The target is a nucleotidyltransferase-like protein from Marinimicrobium.

Target sequence: MTNNDLDRLSAHLANRFPELEICALIGSRARGDAHPDSDWDFAIQWVKAPNDTWSTLTQTETLRLDLANWLSVPAEAIDLVELPTAGLAMRAAVAEEGLPLITRLPWFHFLSRTWRDLEEHYWNDVYAA

Starting minibinder: SVSREAAEQEIREREEKIRRLERRRADEDGDDERERERRRALERLEFILRRFIAALRKYLARL

Every structure and every effect on binding here comes from prediction, so each is a presumably reasonable guess and none is a measurement.

We begin by changing the binder's Ala55 to Gly, and predicted affinity stays about the same. Alanine, on the binder's second helix, rests against the target's Trp115, while glycine makes no lasting contact. The binder's Arg62 also loses a hydrogen bond to the backbone of the target's Pro100. Neither seems essential, and we keep the starting design.

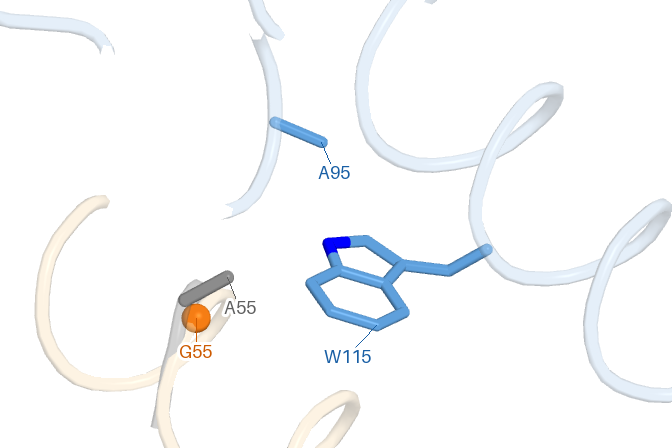
Ala55 to Gly near the target's Ala95 and Trp115; close-ups show old side chains in gray, new ones in orange and target residues in blue. Only one of the repeated predictions is pictured each time, with dashes for its possible hydrogen bonds; a bond that most other predictions lack is treated as absent in the text.

The next step combines Glu37 to Leu, Ile48 to Met and Phe52 to His. Computed binding goes down sharply, and no reliable complex emerges. Glu37 only grazes the target, but Ile48 lies against the target's Trp115, Leu118 and Tyr122, and Phe52 against its Ser112, Trp115 and Arg116. Polar histidine may suit that patch poorly, though we cannot separate the replacements.

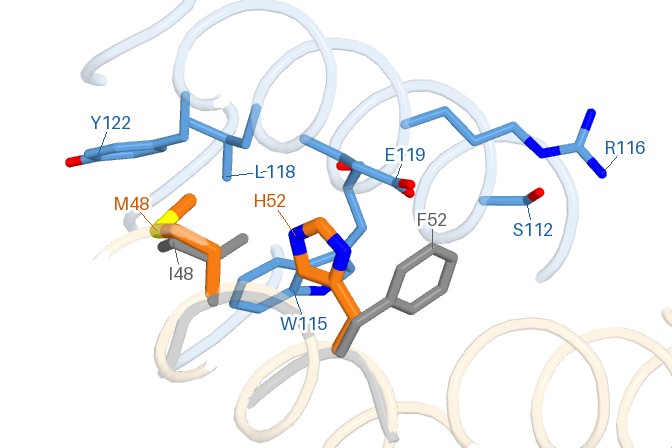
Ile48 to Met and Phe52 to His, overlaid on the earlier pose, near the target's Trp115 and Tyr122.

Changing Ala41 to Ile is predicted to weaken binding greatly. Alanine sits against the target's Asp125 and Val126, and with isoleucine the binder has no convincing placement. There is probably too little room for a branched side chain.

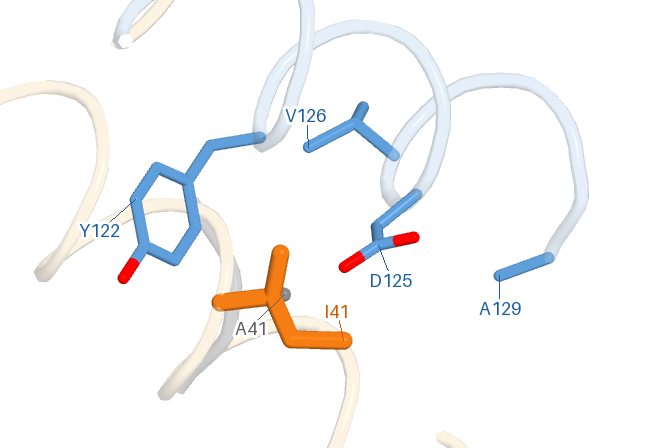
Ala41 to Ile beside the target's Asp125 and Val126.

Now take Arg14 to Leu, Tyr59 to Leu and Arg62 to Ala together. Predicted affinity decreases steeply, and the binding mode becomes uncertain. We give up Arg14's salt bridge to the target's Glu119, Tyr59's ring against its Trp107, Phe108 and Leu111, and Arg62's hold on its Pro100. Any of these losses could matter.

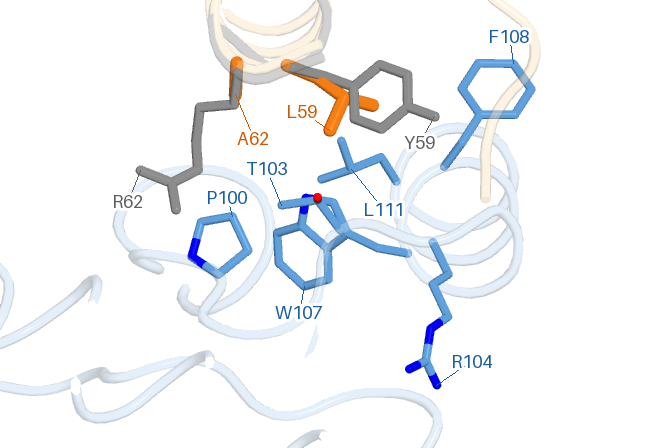
Tyr59 to Leu and Arg62 to Ala, overlaid on the earlier pose, near the target's Pro100, Trp107 and Phe108.

With Arg51 to Thr, Phe52 to Pro and Leu56 to Trp, computed binding goes far down, leaving no trustworthy pose. Originally Arg51 pairs with the target's Glu96, Phe52 covers its Trp115, and Leu56 touches its Phe108. Proline tends to disrupt a helix, which makes it a suspect, but the other replacements may contribute.

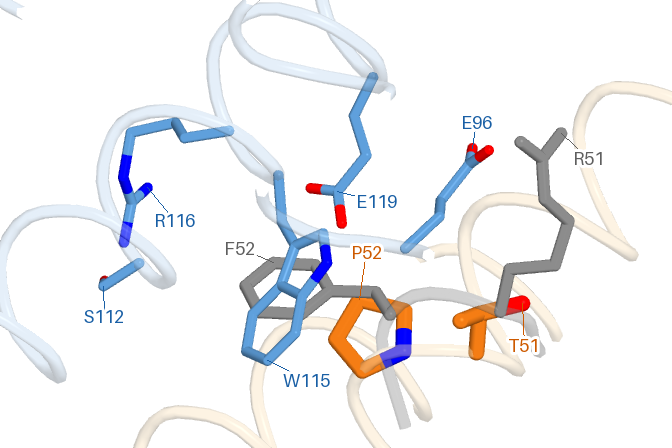
Phe52 to Pro and Arg51 to Thr near the target's Glu96 and Trp115.

Arg44 to Asn leaves predicted affinity essentially unchanged. Both side chains lean on the target's Tyr122, so neither length nor positive charge appears necessary here. The starting design remains the best design so far.

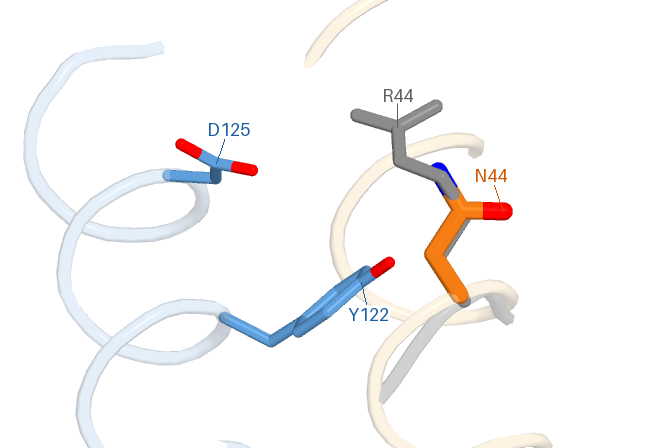
Arg44 to Asn beside the target's Tyr122 and Asp125.

One position along, Leu45 to Phe is predicted to strengthen binding greatly. Leucine contacts the target's Tyr122, Trp123 and Val126; phenylalanine keeps the two aromatic partners and trades Val126 for Glu119. The binder's Ile48 and Phe52 now reach Glu119 too, and its Ser3 meets the target's Phe108. A broad, flat ring plausibly fits this aromatic surface more closely. We carry Phe45 forward in the new best design so far.

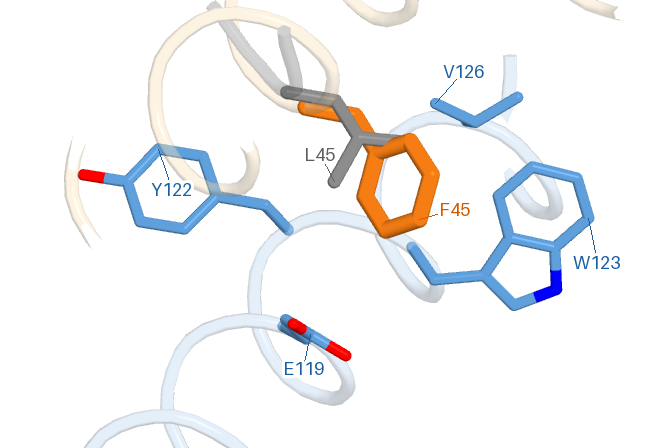
Leu45 to Phe among the target's Glu119, Tyr122, Trp123 and Val126.

From there we try Ala7 to Val, Phe45 to Leu and Ile48 to Asp. Predicted affinity decreases sharply, with no dependable complex. This step enlarges a small residue facing the target's Phe108 and removes the ring we just gained. It also puts a negative charge where isoleucine meets the target's Trp115, Leu118, Glu119 and Tyr122, which is probably costly on such a greasy surface with an acid nearby.

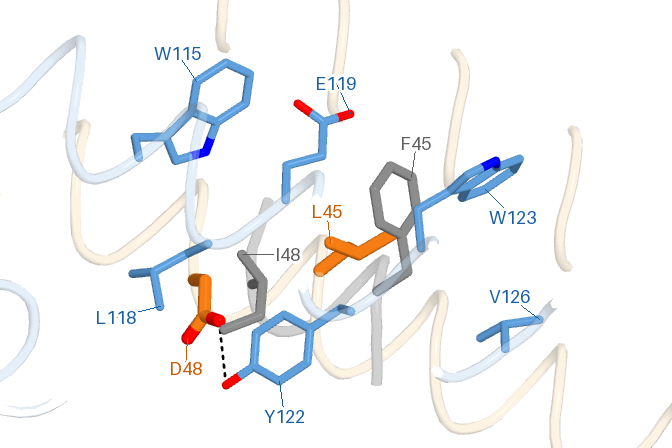
Phe45 to Leu and Ile48 to Asp near the target's Leu118, Glu119 and Tyr122.

Phe52 to Leu, on its own, sends computed binding far down. Phenylalanine lies across the target's Ser112, Trp115 and Glu119, whereas the leucine variant cannot be placed with confidence. Being hydrophobic is apparently not enough here; the ring's size or shape seems to count.

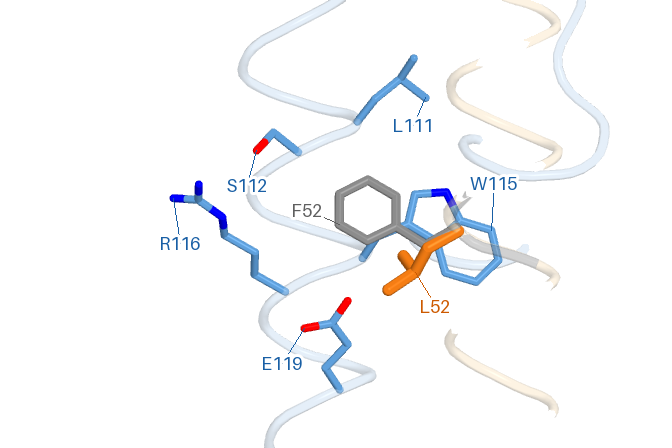
Phe52 to Leu, overlaid on the earlier pose, near the target's Ser112, Trp115 and Glu119.

For Ile48 to Val, computed binding holds roughly steady. Valine reaches the same target residues, Trp115, Leu118, Glu119 and Tyr122, so a slightly smaller branched hydrophobe seems to suffice. The best design so far keeps isoleucine.

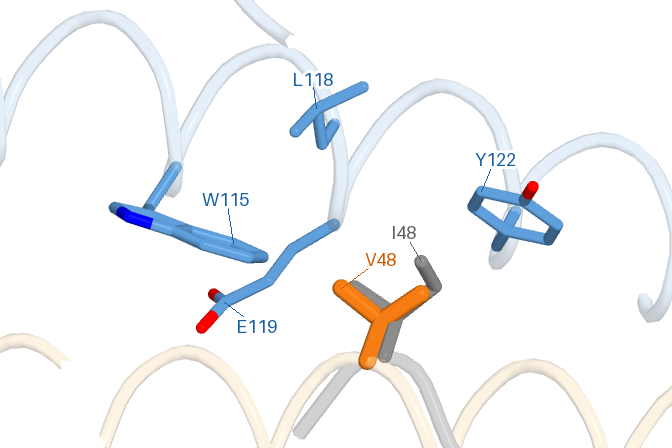
Ile48 to Val among the target's Trp115, Leu118, Glu119 and Tyr122.

Together, Ser3 to Leu, Leu42 to Tyr and Arg62 to Ala are predicted to weaken binding substantially. On the first helix, Leu3 adds the target's Leu105 to the existing contact with Phe108, and Tyr42 stays on the target's Val126. Ala62, however, lets go of the target's Pro100, while contacts in the middle of the interface reshuffle. Losing the arginine may outweigh the added packing, but this step cannot establish that.

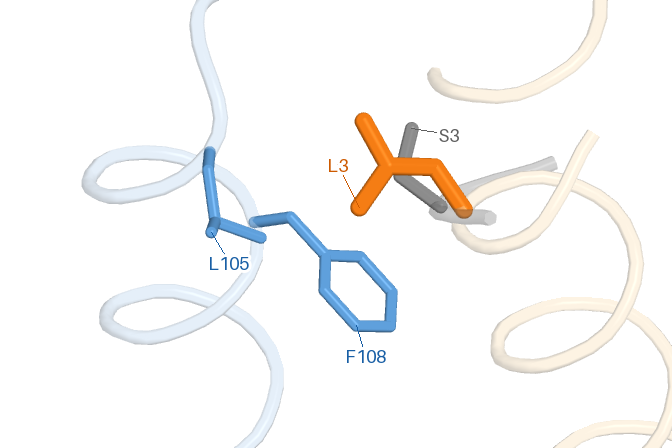
Ser3 to Leu beside the target's Leu105 and Phe108.

Next come Ala7 to Val, Arg44 to Met and Arg51 to Tyr. Predicted affinity decreases a great deal, and no credible pose remains. Position 44 has already tolerated asparagine, so suspicion leans toward crowding the target's Phe108 with valine, or losing Arg51's salt bridge to the target's Glu96. Neither is tested alone.

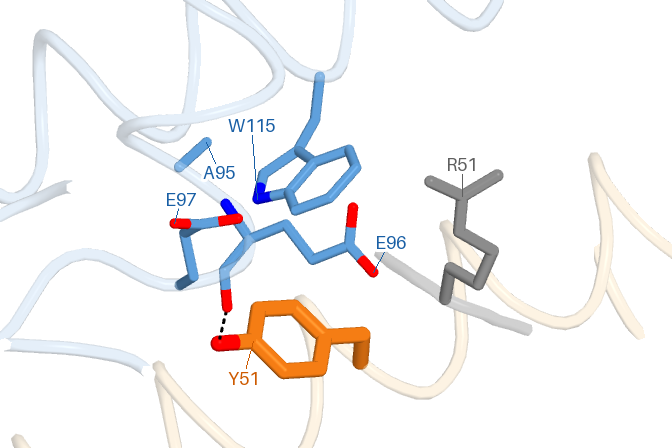
Arg51 to Tyr near the target's Glu96 and Trp115.

Changing Leu42 to Phe has little effect on predicted affinity. Either residue touches just the target's Val126, so the ring finds no new partner, although the binder's Phe52 trades the target's Glu119 for Arg116. We keep leucine.

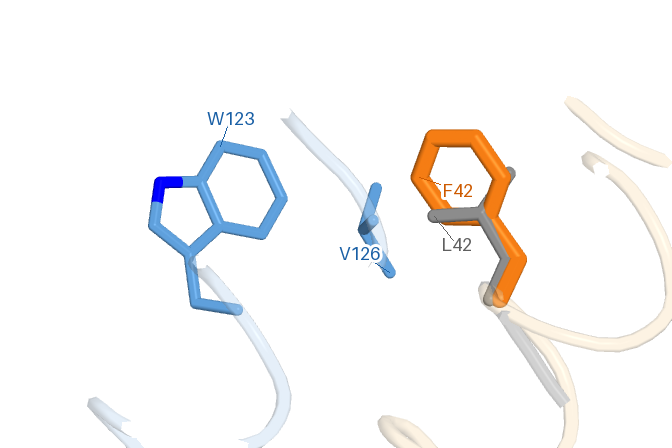
Leu42 to Phe near the target's Trp123 and Val126.

At the end of the second helix, Arg62 to Glu is predicted to weaken binding severely. Arginine rests on Pro100 in a target loop, and with glutamate the complex is no longer well defined. That modest contact hardly explains so large an effect; the charge reversal may be responsible, since the target has acidic residues along this stretch.

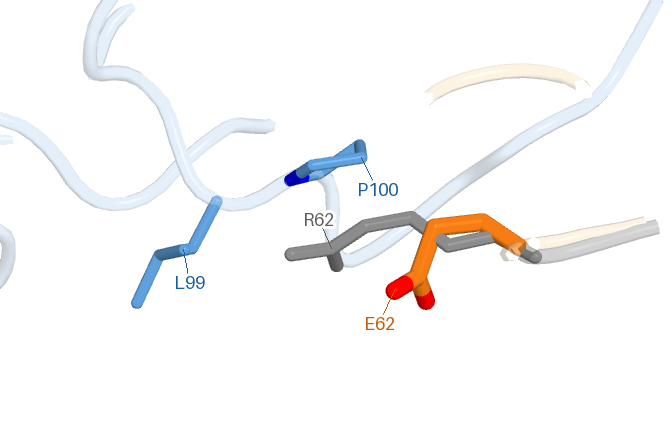
Arg62 to Glu, overlaid on the earlier pose, beside the target's Leu99 and Pro100.

With Ala55 to Lys, computed binding goes down. Lysine keeps alanine's contact with the target's Trp115 and adds packing and a backbone hydrogen bond at its Glu96. Elsewhere, the binder's Ser3, Phe52 and Tyr59 lose the target's Phe108, Glu119 and Leu111, respectively. Since glycine was tolerated, the likely problem is a long side chain nudging the binder out of place.

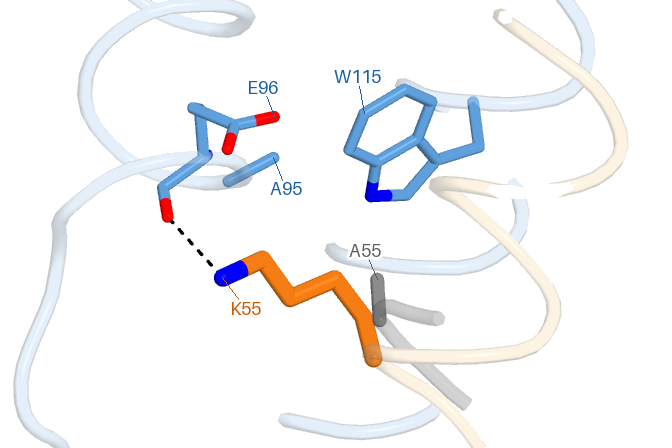
Ala55 to Lys near the target's Ala95, Glu96 and Trp115.

We now combine Arg38 to Thr, Phe45 to Leu and Ile48 to Val, and predicted affinity decreases greatly. Threonine loses arginine's hydrogen bond to the backbone of the target's Val126. Leu45 keeps the ring's partners, while Val48 slips off the target's Glu119. Valine alone was harmless and leucine at 45 was much weaker than phenylalanine, so the missing ring is the likeliest cause, perhaps helped by Thr38.

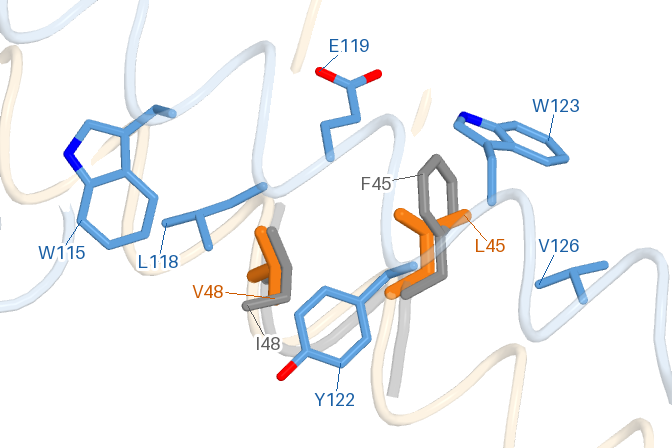
Ile48 to Val and Phe45 to Leu near the target's Trp115, Tyr122 and Trp123.

Phe45 to Met also brings computed binding far down. Methionine still touches the target's Glu119, Tyr122 and Trp123, but the binder's Ser3, Arg44 and Ile48 lose contacts with the target's Phe108, Tyr122 and Leu118, respectively. A flexible chain can reach the same neighbours and yet, it seems, fail to seat the helix as a rigid ring does.

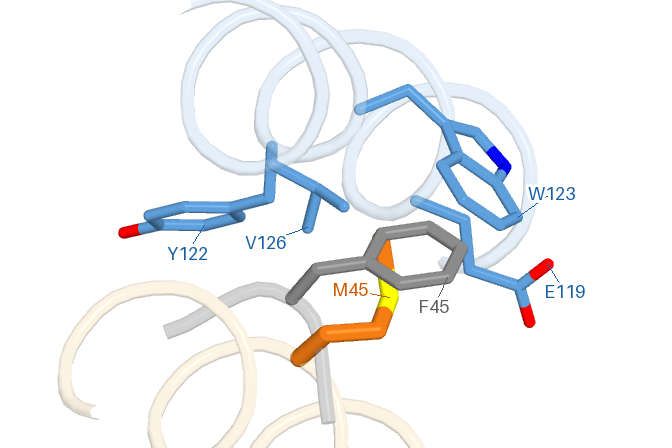
Phe45 to Met among the target's Glu119, Tyr122 and Trp123.

Then we change Glu10 to Gln, Phe52 to Tyr and Leu56 to Phe, a combination that is predicted to strengthen binding. Gln10 exchanges a salt bridge with the target's Arg116 for a hydrogen bond to its Ser112. Tyr52 remains on the target's Trp115 and Glu119, and meets Arg116 in place of Ser112. Where Leu56 only brushed the target's Phe108, Phe56 nestles among Phe108, Leu111, Ser112 and Trp115. The binder's Phe45 also gains the target's Val126, though Ile48 loses Leu118 and Glu119. Better filling at 56 is an attractive explanation, but the credit belongs to the group, and we keep all three.

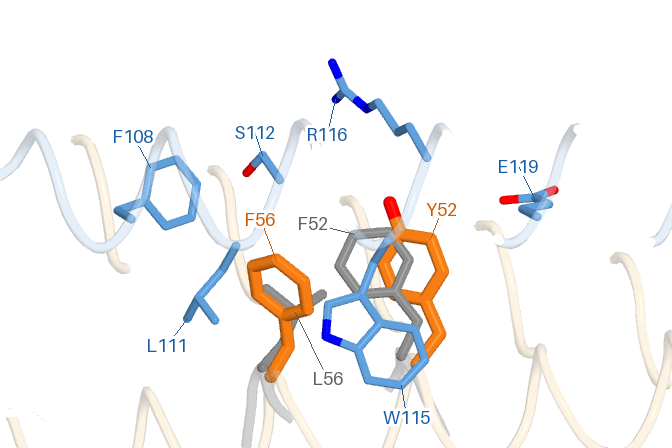
Phe52 to Tyr and Leu56 to Phe near the target's Phe108, Leu111, Ser112 and Trp115.

That gives the best design overall, carrying Glu10 to Gln, Leu45 to Phe, Phe52 to Tyr and Leu56 to Phe. Its interface is confidently modelled, and its predicted affinity is far above that of the starting design.

Final minibinder: SVSREAAEQQIREREEKIRRLERRRADEDGDDERERERRRALERFEFILRRYIAAFRKYLARL

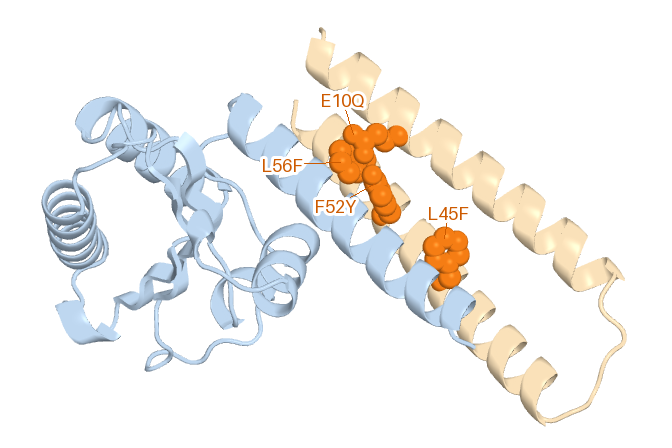
The final complex, with the target in pale blue, the binder in pale orange and the side chains that differ from the start as orange spheres.

So what does this target want? The predictions favor a binder helix that lays aromatic rings along the target's helical face from Trp107 to Val126. The clearest cases are phenylalanine at binder position 45, against the target's Tyr122 and Trp123, and phenylalanine or tyrosine at 52, against its Trp115. Phe56 and Tyr59 continue the row toward the target's Phe108 and Leu111, though neither is tested alone. Between the rings, the predictions favor isoleucine or valine at 48 and small residues at 41 and 55, while 42 and 44 have some latitude.

Around that core, the favored design keeps positive side chains: Arg14 and Lys17 by the target's Glu119, Arg51 by its Glu96, and Arg62 by its Pro100. Of these, only Arg62 is probed on its own. The replacements to avoid, on these predictions, are leucine or methionine at 45, leucine at 52, bulk at 41 or 55, and glutamate at 62. On weaker evidence, the same goes for aspartate at 48 and proline within the binding helix.